# Shaping a nanobody against Peptidase M15

Target, Peptidase M15 from Actinomycetes: MAGDQFLNATLEVKRKFIRRKAGEMGLTVTSEYRNDPNSFHGKNRAIDVAGAPAAMARFFRAFEPLAREKKGVRELFYDPVGAWDNFQRIPPVGGHSDHVHIAFDPPPTSS

Starting nanobody: EVQLVESGGGLVQAGGSLRLSCVASGIDISDNVLAWYRQPPGNERDWVATIDVFWIAYADSVKGRFTVSRDNAKNTLYLQMNSLEPEDTATYYCWDVTVDIWGQGTLVTVSS

Predicted starting complex, target first:
Amino acid sequence: MAGDQFLNATLEVKRKFIRRKAGEMGLTVTSEYRNDPNSFHGKNRAIDVAGAPAAMARFFRAFEPLAREKKGVRELFYDPVGAWDNFQRIPPVGGHSDHVHIAFDPPPTSS
Amino acid sequence: EVQLVESGGGLVQAGGSLRLSCVASGIDISDNVLAWYRQPPGNERDWVATIDVFWIAYADSVKGRFTVSRDNAKNTLYLQMNSLEPEDTATYYCWDVTVDIWGQGTLVTVSS
Repeated sequence: MAGDQFLNATLEVKRKFIRRKAGEMGLTVTSEYRNDPNSFHGKNRAIDVAGAPAAMARFFRAFEPLAREKKGVRELFYDPVGAWDNFQRIPPVGGHSDHVHIAFDPPPTSS
Repeated sequence: EVQLVESGGGLVQAGGSLRLSCVASGIDISDNVLAWYRQPPGNERDWVATIDVFWIAYADSVKGRFTVSRDNAKNTLYLQMNSLEPEDTATYYCWDVTVDIWGQGTLVTVSS
């Protein structure tokens, strides 16, 4: 899915694409929704995936352009490889050595 | 032709130190994301440390005891391990995350 296609996709399409990419890489979805309204998981806008370190790194790298280029990935965390928050590269945030966290935006509205 | 080769593993007493090396050939690692992992006997690989151009990060279990560094002139990644504990016993692997190449590992055994 090209960057603009992801950016403009509905949340459900983004979730399906993320789950499909995770499955293609041999990763298991370990978390999606949580009853925590102050988190992206509580807003059903985040997915955690886990598996072999190389597969988690490939997943992180596959989504990294969408975080870097402001194409709908709001957070992307995997402590061994890096972190993106609000489209900026930041130091690893901790607590993400055994899974990759990805949070994503709804499609932008017209201005 | 692209290889990462770890060395420096061995047997050491608890409280001791070791320095691991990971020499790259066929690739320039200067701008790459480089990591150390370890695999304790009978367990999965665990992340140890990562060095990037702009940041360094460590697993909580090794913070303050281990230091990752690189020598770009020698195309080599290092792991200085101090205050070693028996739970540090593992095969240590280097990984060039940028190009997805692993070394074959070097065994570290920490005796009590």

The target site comprises helical residues Pro53, Ala54, Ala57, Arg58 and Arg61, strand residues Tyr78, Val81 and Gly82, and loop residues Asp79, Pro80, Arg89, Pro92 and Ser97. Every structure and effect on binding here is a prediction model's guess, presumably sensible but never measured.

Numbering runs sequentially along each chain and follows no antibody scheme. Residues belong to the binder unless marked as the target's. Each variant is made from, and compared with, the working design, the best so far. At first this is the starting nanobody, which has no reliable predicted position on the target.

## The binder's CDR2 and CDR3 loops

Problem: The substitutions p.Thr50Ile + p.Asp52Leu + p.Phe54His + p.Asp100Asn alter residues with no assignable contacts. What is predicted?

Solution: The variant is disfavored by the calculation. It sheds two negative charges, but its placement remains uncertain, so contacts offer no explanation.

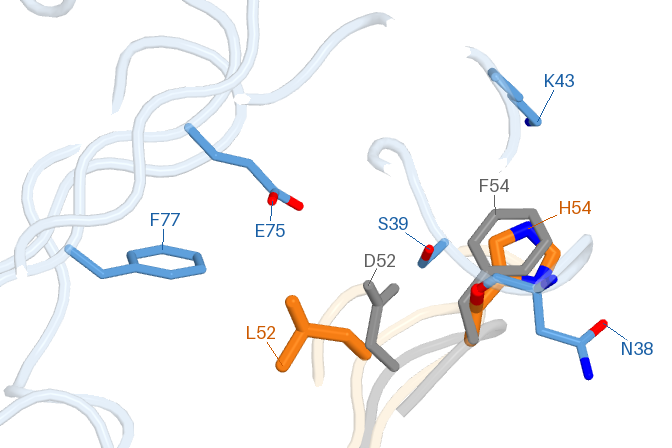
With the old binder overlaid on the new pose, p.Phe54His + p.Asp52Leu appear (old side chains gray, new orange) near target Asn38, Ser39, Lys43, Glu75 and Phe77 (blue). Dashes in these pictures mark polar contacts in a single prediction; the text goes by what most predictions agree on, which may be fewer bonds.

Problem: What follows from p.Asp52Trp + p.Trp55Val + p.Trp95Met + p.Val97Gln, again at positions without defined partners?

Solution: This set is predicted to impair binding. Two tryptophans go and another appears, with no dependable complex to show which change matters.

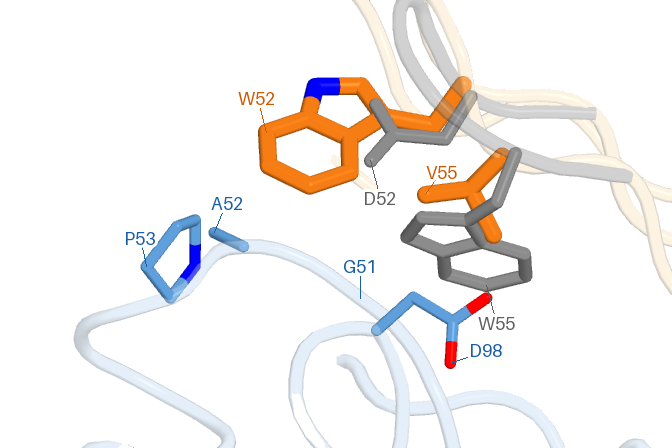
Here p.Trp55Val + p.Asp52Trp appear with target Gly51, Ala52, Pro53 and Asp98, the old binder overlaid on the new pose.

Problem: With p.Thr50Val + p.Phe54Leu, two CDR2 side chains become aliphatic. How does the variant compare?

Solution: It comes out behind in the prediction. The nanobody still lacks a settled position, leaving the cause open.

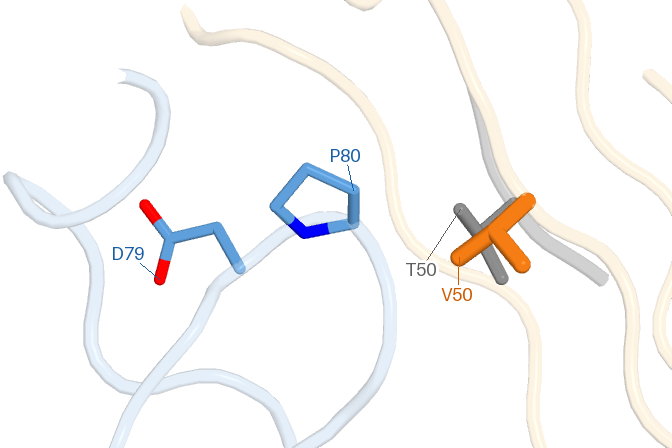
The substitution p.Thr50Val is drawn with target Asp79 and Pro80.

Problem: What happens when p.Asp52Ser + p.Asp100Val replace two aspartates with neutral residues?

Solution: The pair is predicted to diminish binding, with no trustworthy interface to explain why. The starting nanobody remains the working design.

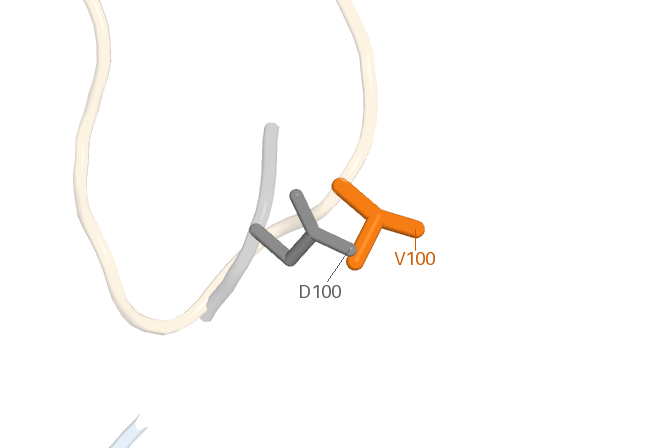
This overlay of the old binder on the new pose shows p.Asp100Val, with no target residue close enough to draw.

## Position 33 in CDR1

Problem: The substitution p.Val33Leu adds one carbon to a side chain with no established contact. What is its effect?

Solution: It is predicted to boost binding greatly and enters the working design. The nanobody now adopts a credible pose, with Leu33 against target Val81. Leucine probably reaches a nonpolar surface that the shorter valine cannot cover as well.

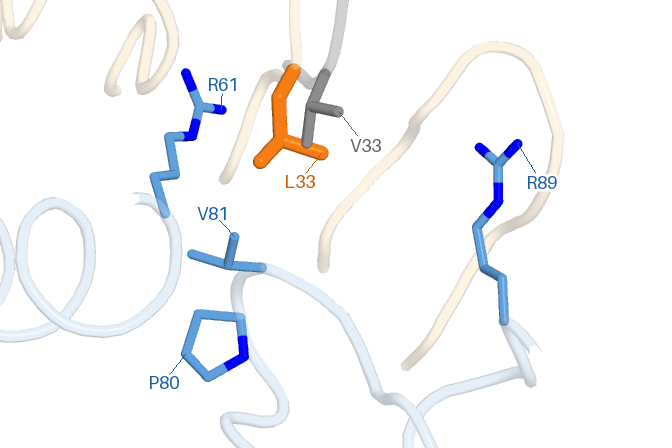
Target Arg61, Pro80, Val81 and Arg89 are shown with p.Val33Leu.

Problem: Leu33 rests on target Val81, while Val53 has no consistent partner. How does p.Leu33Gln + p.Val53Thr fare?

Solution: The calculation favors it, and both substitutions are kept. Gln33 still lies against target Val81 and adds hydrogen bonds to that residue's backbone and to target Arg61. Thr53 makes no lasting contact. Glutamine's combination of reach and a polar tip is the likelier cause, although the pair is not separated.

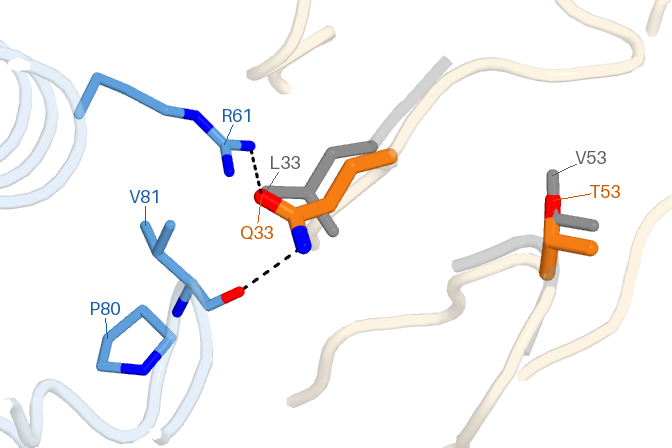
The pair p.Leu33Gln + p.Val53Thr appears with target Arg61, Pro80 and Val81.

## CDR3 and the target's helical face

Problem: Thr50 touches target Pro80 and hydrogen-bonds to its backbone, and Phe54 leans on target Arg89. Trp95 covers target Pro53, Ala54 and Ala57, while Val97 grazes target Ala57, Arg61 and Val81. What does p.Thr50Ser + p.Phe54Ile + p.Trp95Glu + p.Val97Ile do?

Solution: It is predicted to impair binding severely, and the pose becomes unreliable. Putting a carboxylate where a broad ring covers nonpolar residues is a plausible cause, though any of the four could contribute.

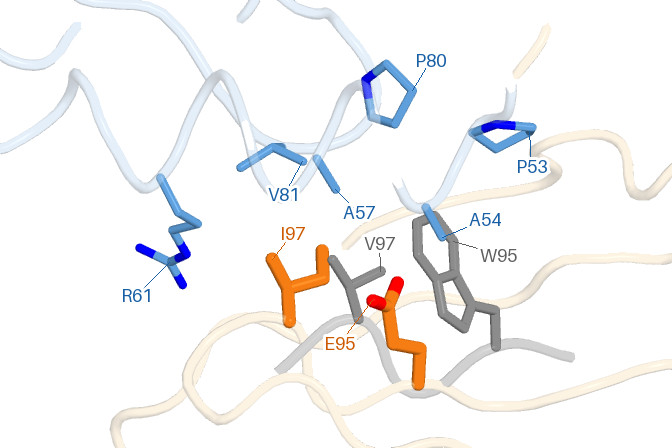
Target Pro53, Ala54, Ala57, Arg61, Pro80 and Val81 accompany p.Val97Ile + p.Trp95Glu.

Problem: Val97 only brushes target Ala57, Arg61 and Val81. What about p.Val97Glu alone?

Solution: The variant falls far behind in the prediction. Glu97 makes a backbone hydrogen bond to target Arg61 but no salt bridge, and Gln33 loses its hydrogen bond to that arginine. The acid may disturb the existing arrangement while leaving its own charge unpaired.

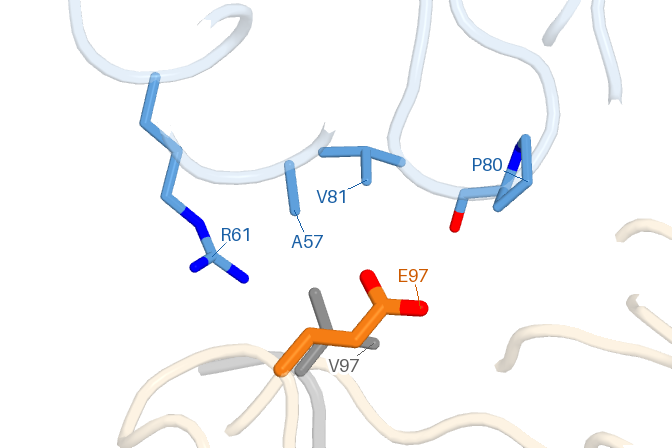
The substitution p.Val97Glu is shown with target Ala57, Arg61, Pro80 and Val81.

## Around target Pro80 and Pro92

Problem: Gln33 bonds to target Arg61 and Val81, and Thr50 to target Pro80. Binder Ala57 meets target Pro92, and Val97 makes only glancing contacts. How does p.Gln33Tyr + p.Thr50Met + p.Ala57Val + p.Val97Leu compare?

Solution: It is strongly disfavored by the calculation and cannot be placed reliably. All four side chains grow, so crowding may compound the loss of the glutamine amide and threonine hydroxyl.

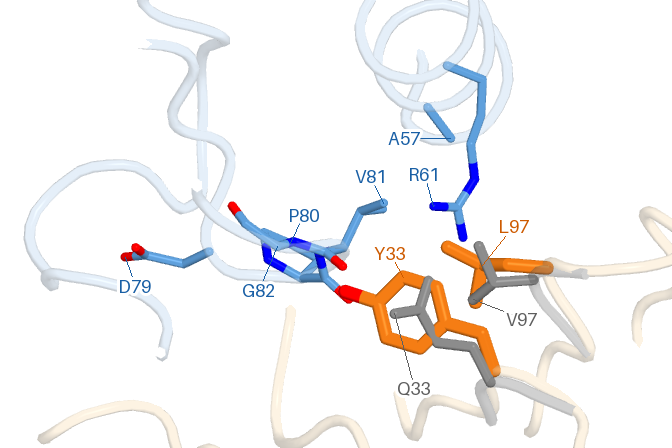
Overlaid on the earlier pose, p.Gln33Tyr + p.Val97Leu appear with target Ala57, Arg61 and Asp79 through Gly82.

Problem: Binder Ala57 sits against target Pro92, and Thr98 has no regular partner. What is expected of p.Ala57Ser + p.Thr98Tyr?

Solution: These substitutions are predicted to diminish binding sharply, and no convincing pose survives. A hydroxyl may suit the proline contact poorly, or tyrosine may be too bulky at 98.

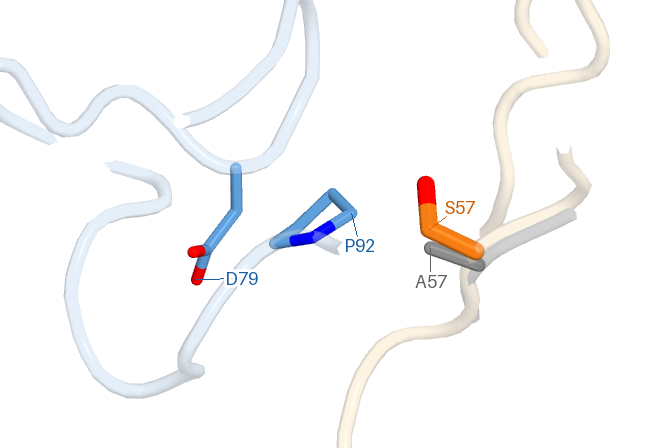
Target Asp79 and Pro92 are drawn beside p.Ala57Ser.

Problem: Consider p.Gln33Leu + p.Phe54Val + p.Ala57Ser + p.Val97Trp. Between them, the old residues contact target Arg61, Val81, Arg89 and Pro92, and skim target Ala57. What results?

Solution: The variant comes out far behind in the prediction, its placement uncertain. Leucine has already supported a pose at 33, so suspicion falls more on the bulky Trp97, the recurring Ser57 or the smaller Val54.

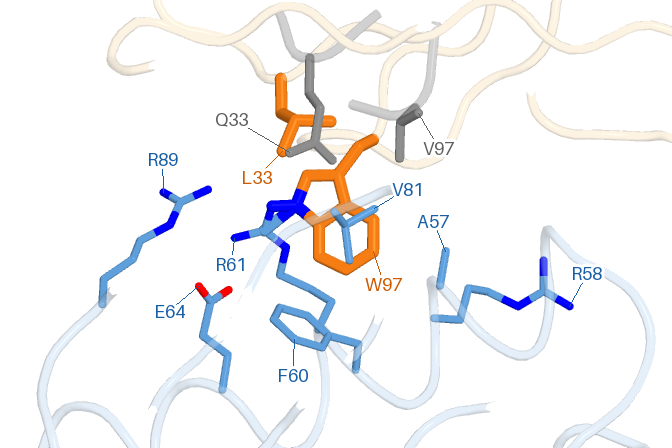
This view shows p.Val97Trp + p.Gln33Leu with target residues including Ala57, Arg61 and Val81.

Problem: Thr50, Phe54 and binder Ala57 meet target Pro80, Arg89 and Pro92 respectively, and Asp100 forms a salt bridge with target Arg58. How does p.Thr50Trp + p.Phe54Trp + p.Ala57Leu + p.Asp100Glu fare?

Solution: The calculation heavily disfavors it and finds no dependable arrangement. The charge at 100 is preserved, so added bulk beside the target's prolines seems a likelier explanation.

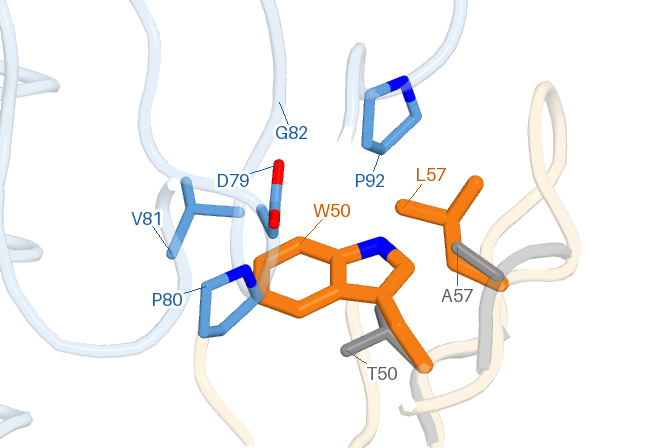
Laid onto the earlier pose, p.Ala57Leu + p.Thr50Trp appear with target Asp79 through Gly82 and Pro92.

Problem: Trp55 spans target Val81, Gly82 and Pro92. Gln33 and Thr50 supply their hydrogen bonds, and binder Ala57 also touches target Pro92. What does p.Gln33Phe + p.Thr50Val + p.Trp55Arg + p.Ala57Phe do?

Solution: It is predicted to impair binding greatly, leaving no clear pose. Lost hydrogen bonds, a charge on nonpolar surface and crowding at 57 are all possible reasons. The working design keeps Gln33 and Thr53.

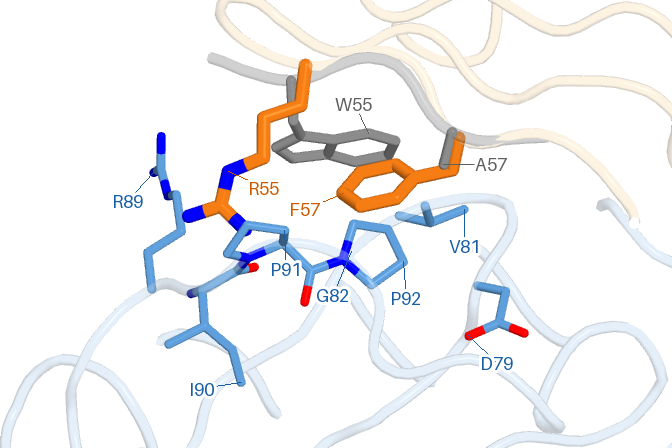
Superimposed on the earlier pose, p.Trp55Arg + p.Ala57Phe appear with target Asp79, Val81, Gly82 and Arg89 through Pro92.

## Around target Arg61 and Arg89

Problem: Asn32 and Thr98 lack stable contacts, Gln33 bonds to target Arg61 and Val81, and Phe54 lies against target Arg89. What is predicted for p.Asn32Glu + p.Gln33Leu + p.Phe54Glu + p.Thr98Asp?

Solution: The set is predicted to improve binding, and all four substitutions join the working design. Glu54 forms a salt bridge with target Arg89, and Asp98 another with target Arg61. Leu33 keeps the contact with target Val81 without glutamine's hydrogen bonds, while Glu32 finds no steady partner. The charge pairs probably outweigh the lost bonds, though no single substitution can be credited.

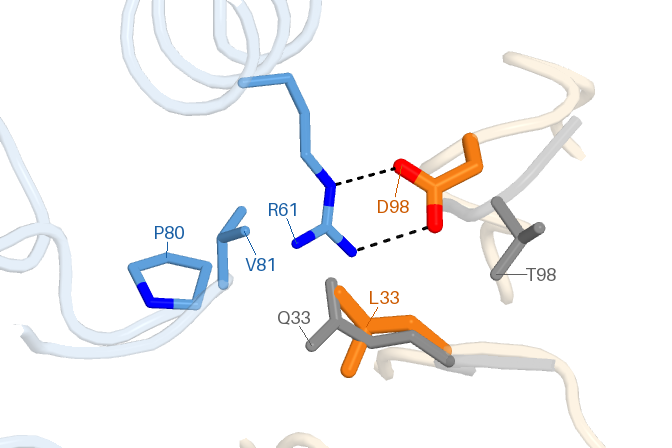
Target Arg61, Pro80 and Val81 are shown with p.Gln33Leu + p.Thr98Asp.

## The target's nonpolar surface

Problem: Thr50 bonds to target Pro80, binder Ala57 touches target Pro92, and Asp100 pairs with target Arg58. Val97 now skims target Ala57, Pro80 and Val81. How does p.Thr50Asp + p.Ala57Val + p.Val97Ala + p.Asp100Asn compare?

Solution: It trails far behind in the prediction, without a reliable pose. Asn100 cannot form a salt bridge, and Asp50 may bring an unpaired charge against target Pro80. The other two changes could also matter.

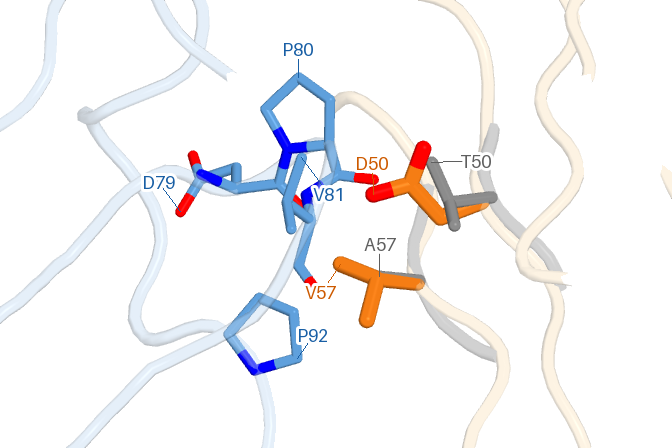
Overlaid on the earlier pose, p.Thr50Asp + p.Ala57Val appear with target Asp79, Pro80, Val81 and Pro92.

Problem: Trp95 lies across target Pro53, Ala54 and Ala57. What happens with p.Trp95His?

Solution: This lone substitution is predicted to diminish binding greatly. His95 holds no consistent contact, suggesting that its smaller, more polar ring cannot cover this patch as tryptophan does.

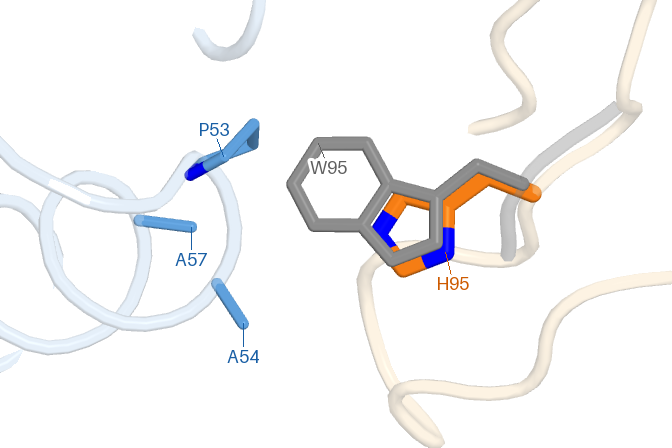
The substitution p.Trp95His is drawn with target Pro53, Ala54 and Ala57.

Problem: Leu33 rests on target Val81, and binder Ala57 on target Pro92. What follows from p.Leu33Asn + p.Ala57Val?

Solution: The pair is strongly disfavored by the calculation. Asn33 only grazes target Arg61, Pro80 and Val81. Val57 still meets target Pro92, but Trp55 leaves target Val81, Gly82 and Pro92 for target Ile90 and Pro91. Asparagine probably offers neither glutamine's reach nor leucine's nonpolar surface, and valine may displace Trp55. Their effects cannot be separated.

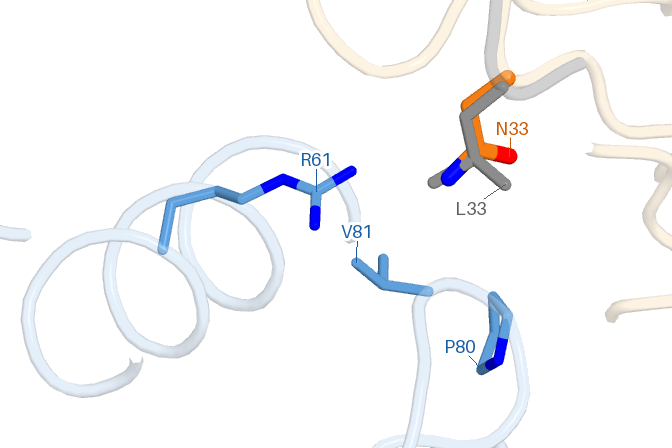
Target Arg61, Pro80 and Val81 accompany p.Leu33Asn.

## The whole interface

The best design carries p.Asn32Glu + p.Val33Leu + p.Val53Thr + p.Phe54Glu + p.Thr98Asp. It comes out far ahead of the start in the prediction, with a confidently modelled interface.

Final nanobody: EVQLVESGGGLVQAGGSLRLSCVASGIDISDELLAWYRQPPGNERDWVATIDTEWIAYADSVKGRFTVSRDNAKNTLYLQMNSLEPEDTATYYCWDVDVDIWGQGTLVTVSS

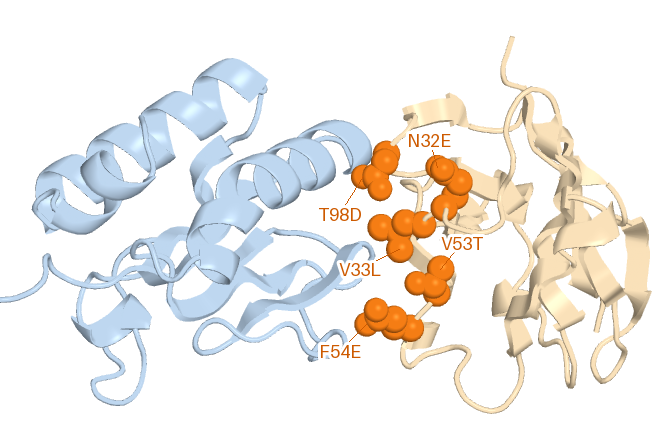
The final complex shows the target in pale blue and the binder in pale orange, with side chains that differ from the start as orange spheres.

The predictions favor close nonpolar packing supported by acids that pair with the target's arginines. Single substitutions give the clearest evidence: leucine over valine at 33, against target Val81, and tryptophan over histidine at 95, across target Pro53, Ala54 and Ala57. Glutamine also fits at 33. Trp55 covers target Val81, Gly82 and Pro92, the binder's small Ala57 meets that same proline, and Thr50 hydrogen-bonds to the backbone of target Pro80.

Three framework aromatics, never varied, extend this surface. Tyr37 touches target Pro53 and Pro80 and hydrogen-bonds to target Tyr78. Trp47 lies against target Asp79, Pro80 and Ser97, and Trp102 against target Pro53.

The favored acids are Glu54, Asp98 and Asp100, paired with target Arg89, Arg61 and Arg58 respectively. Placement matters, because glutamate at 97 is strongly disfavored, and valine remains the preferred residue there. On the less direct evidence of combined substitutions, the predictions also discourage replacing Thr50 or Trp55, enlarging binder Ala57, removing the charge at 100, and putting asparagine or an aromatic ring at 33.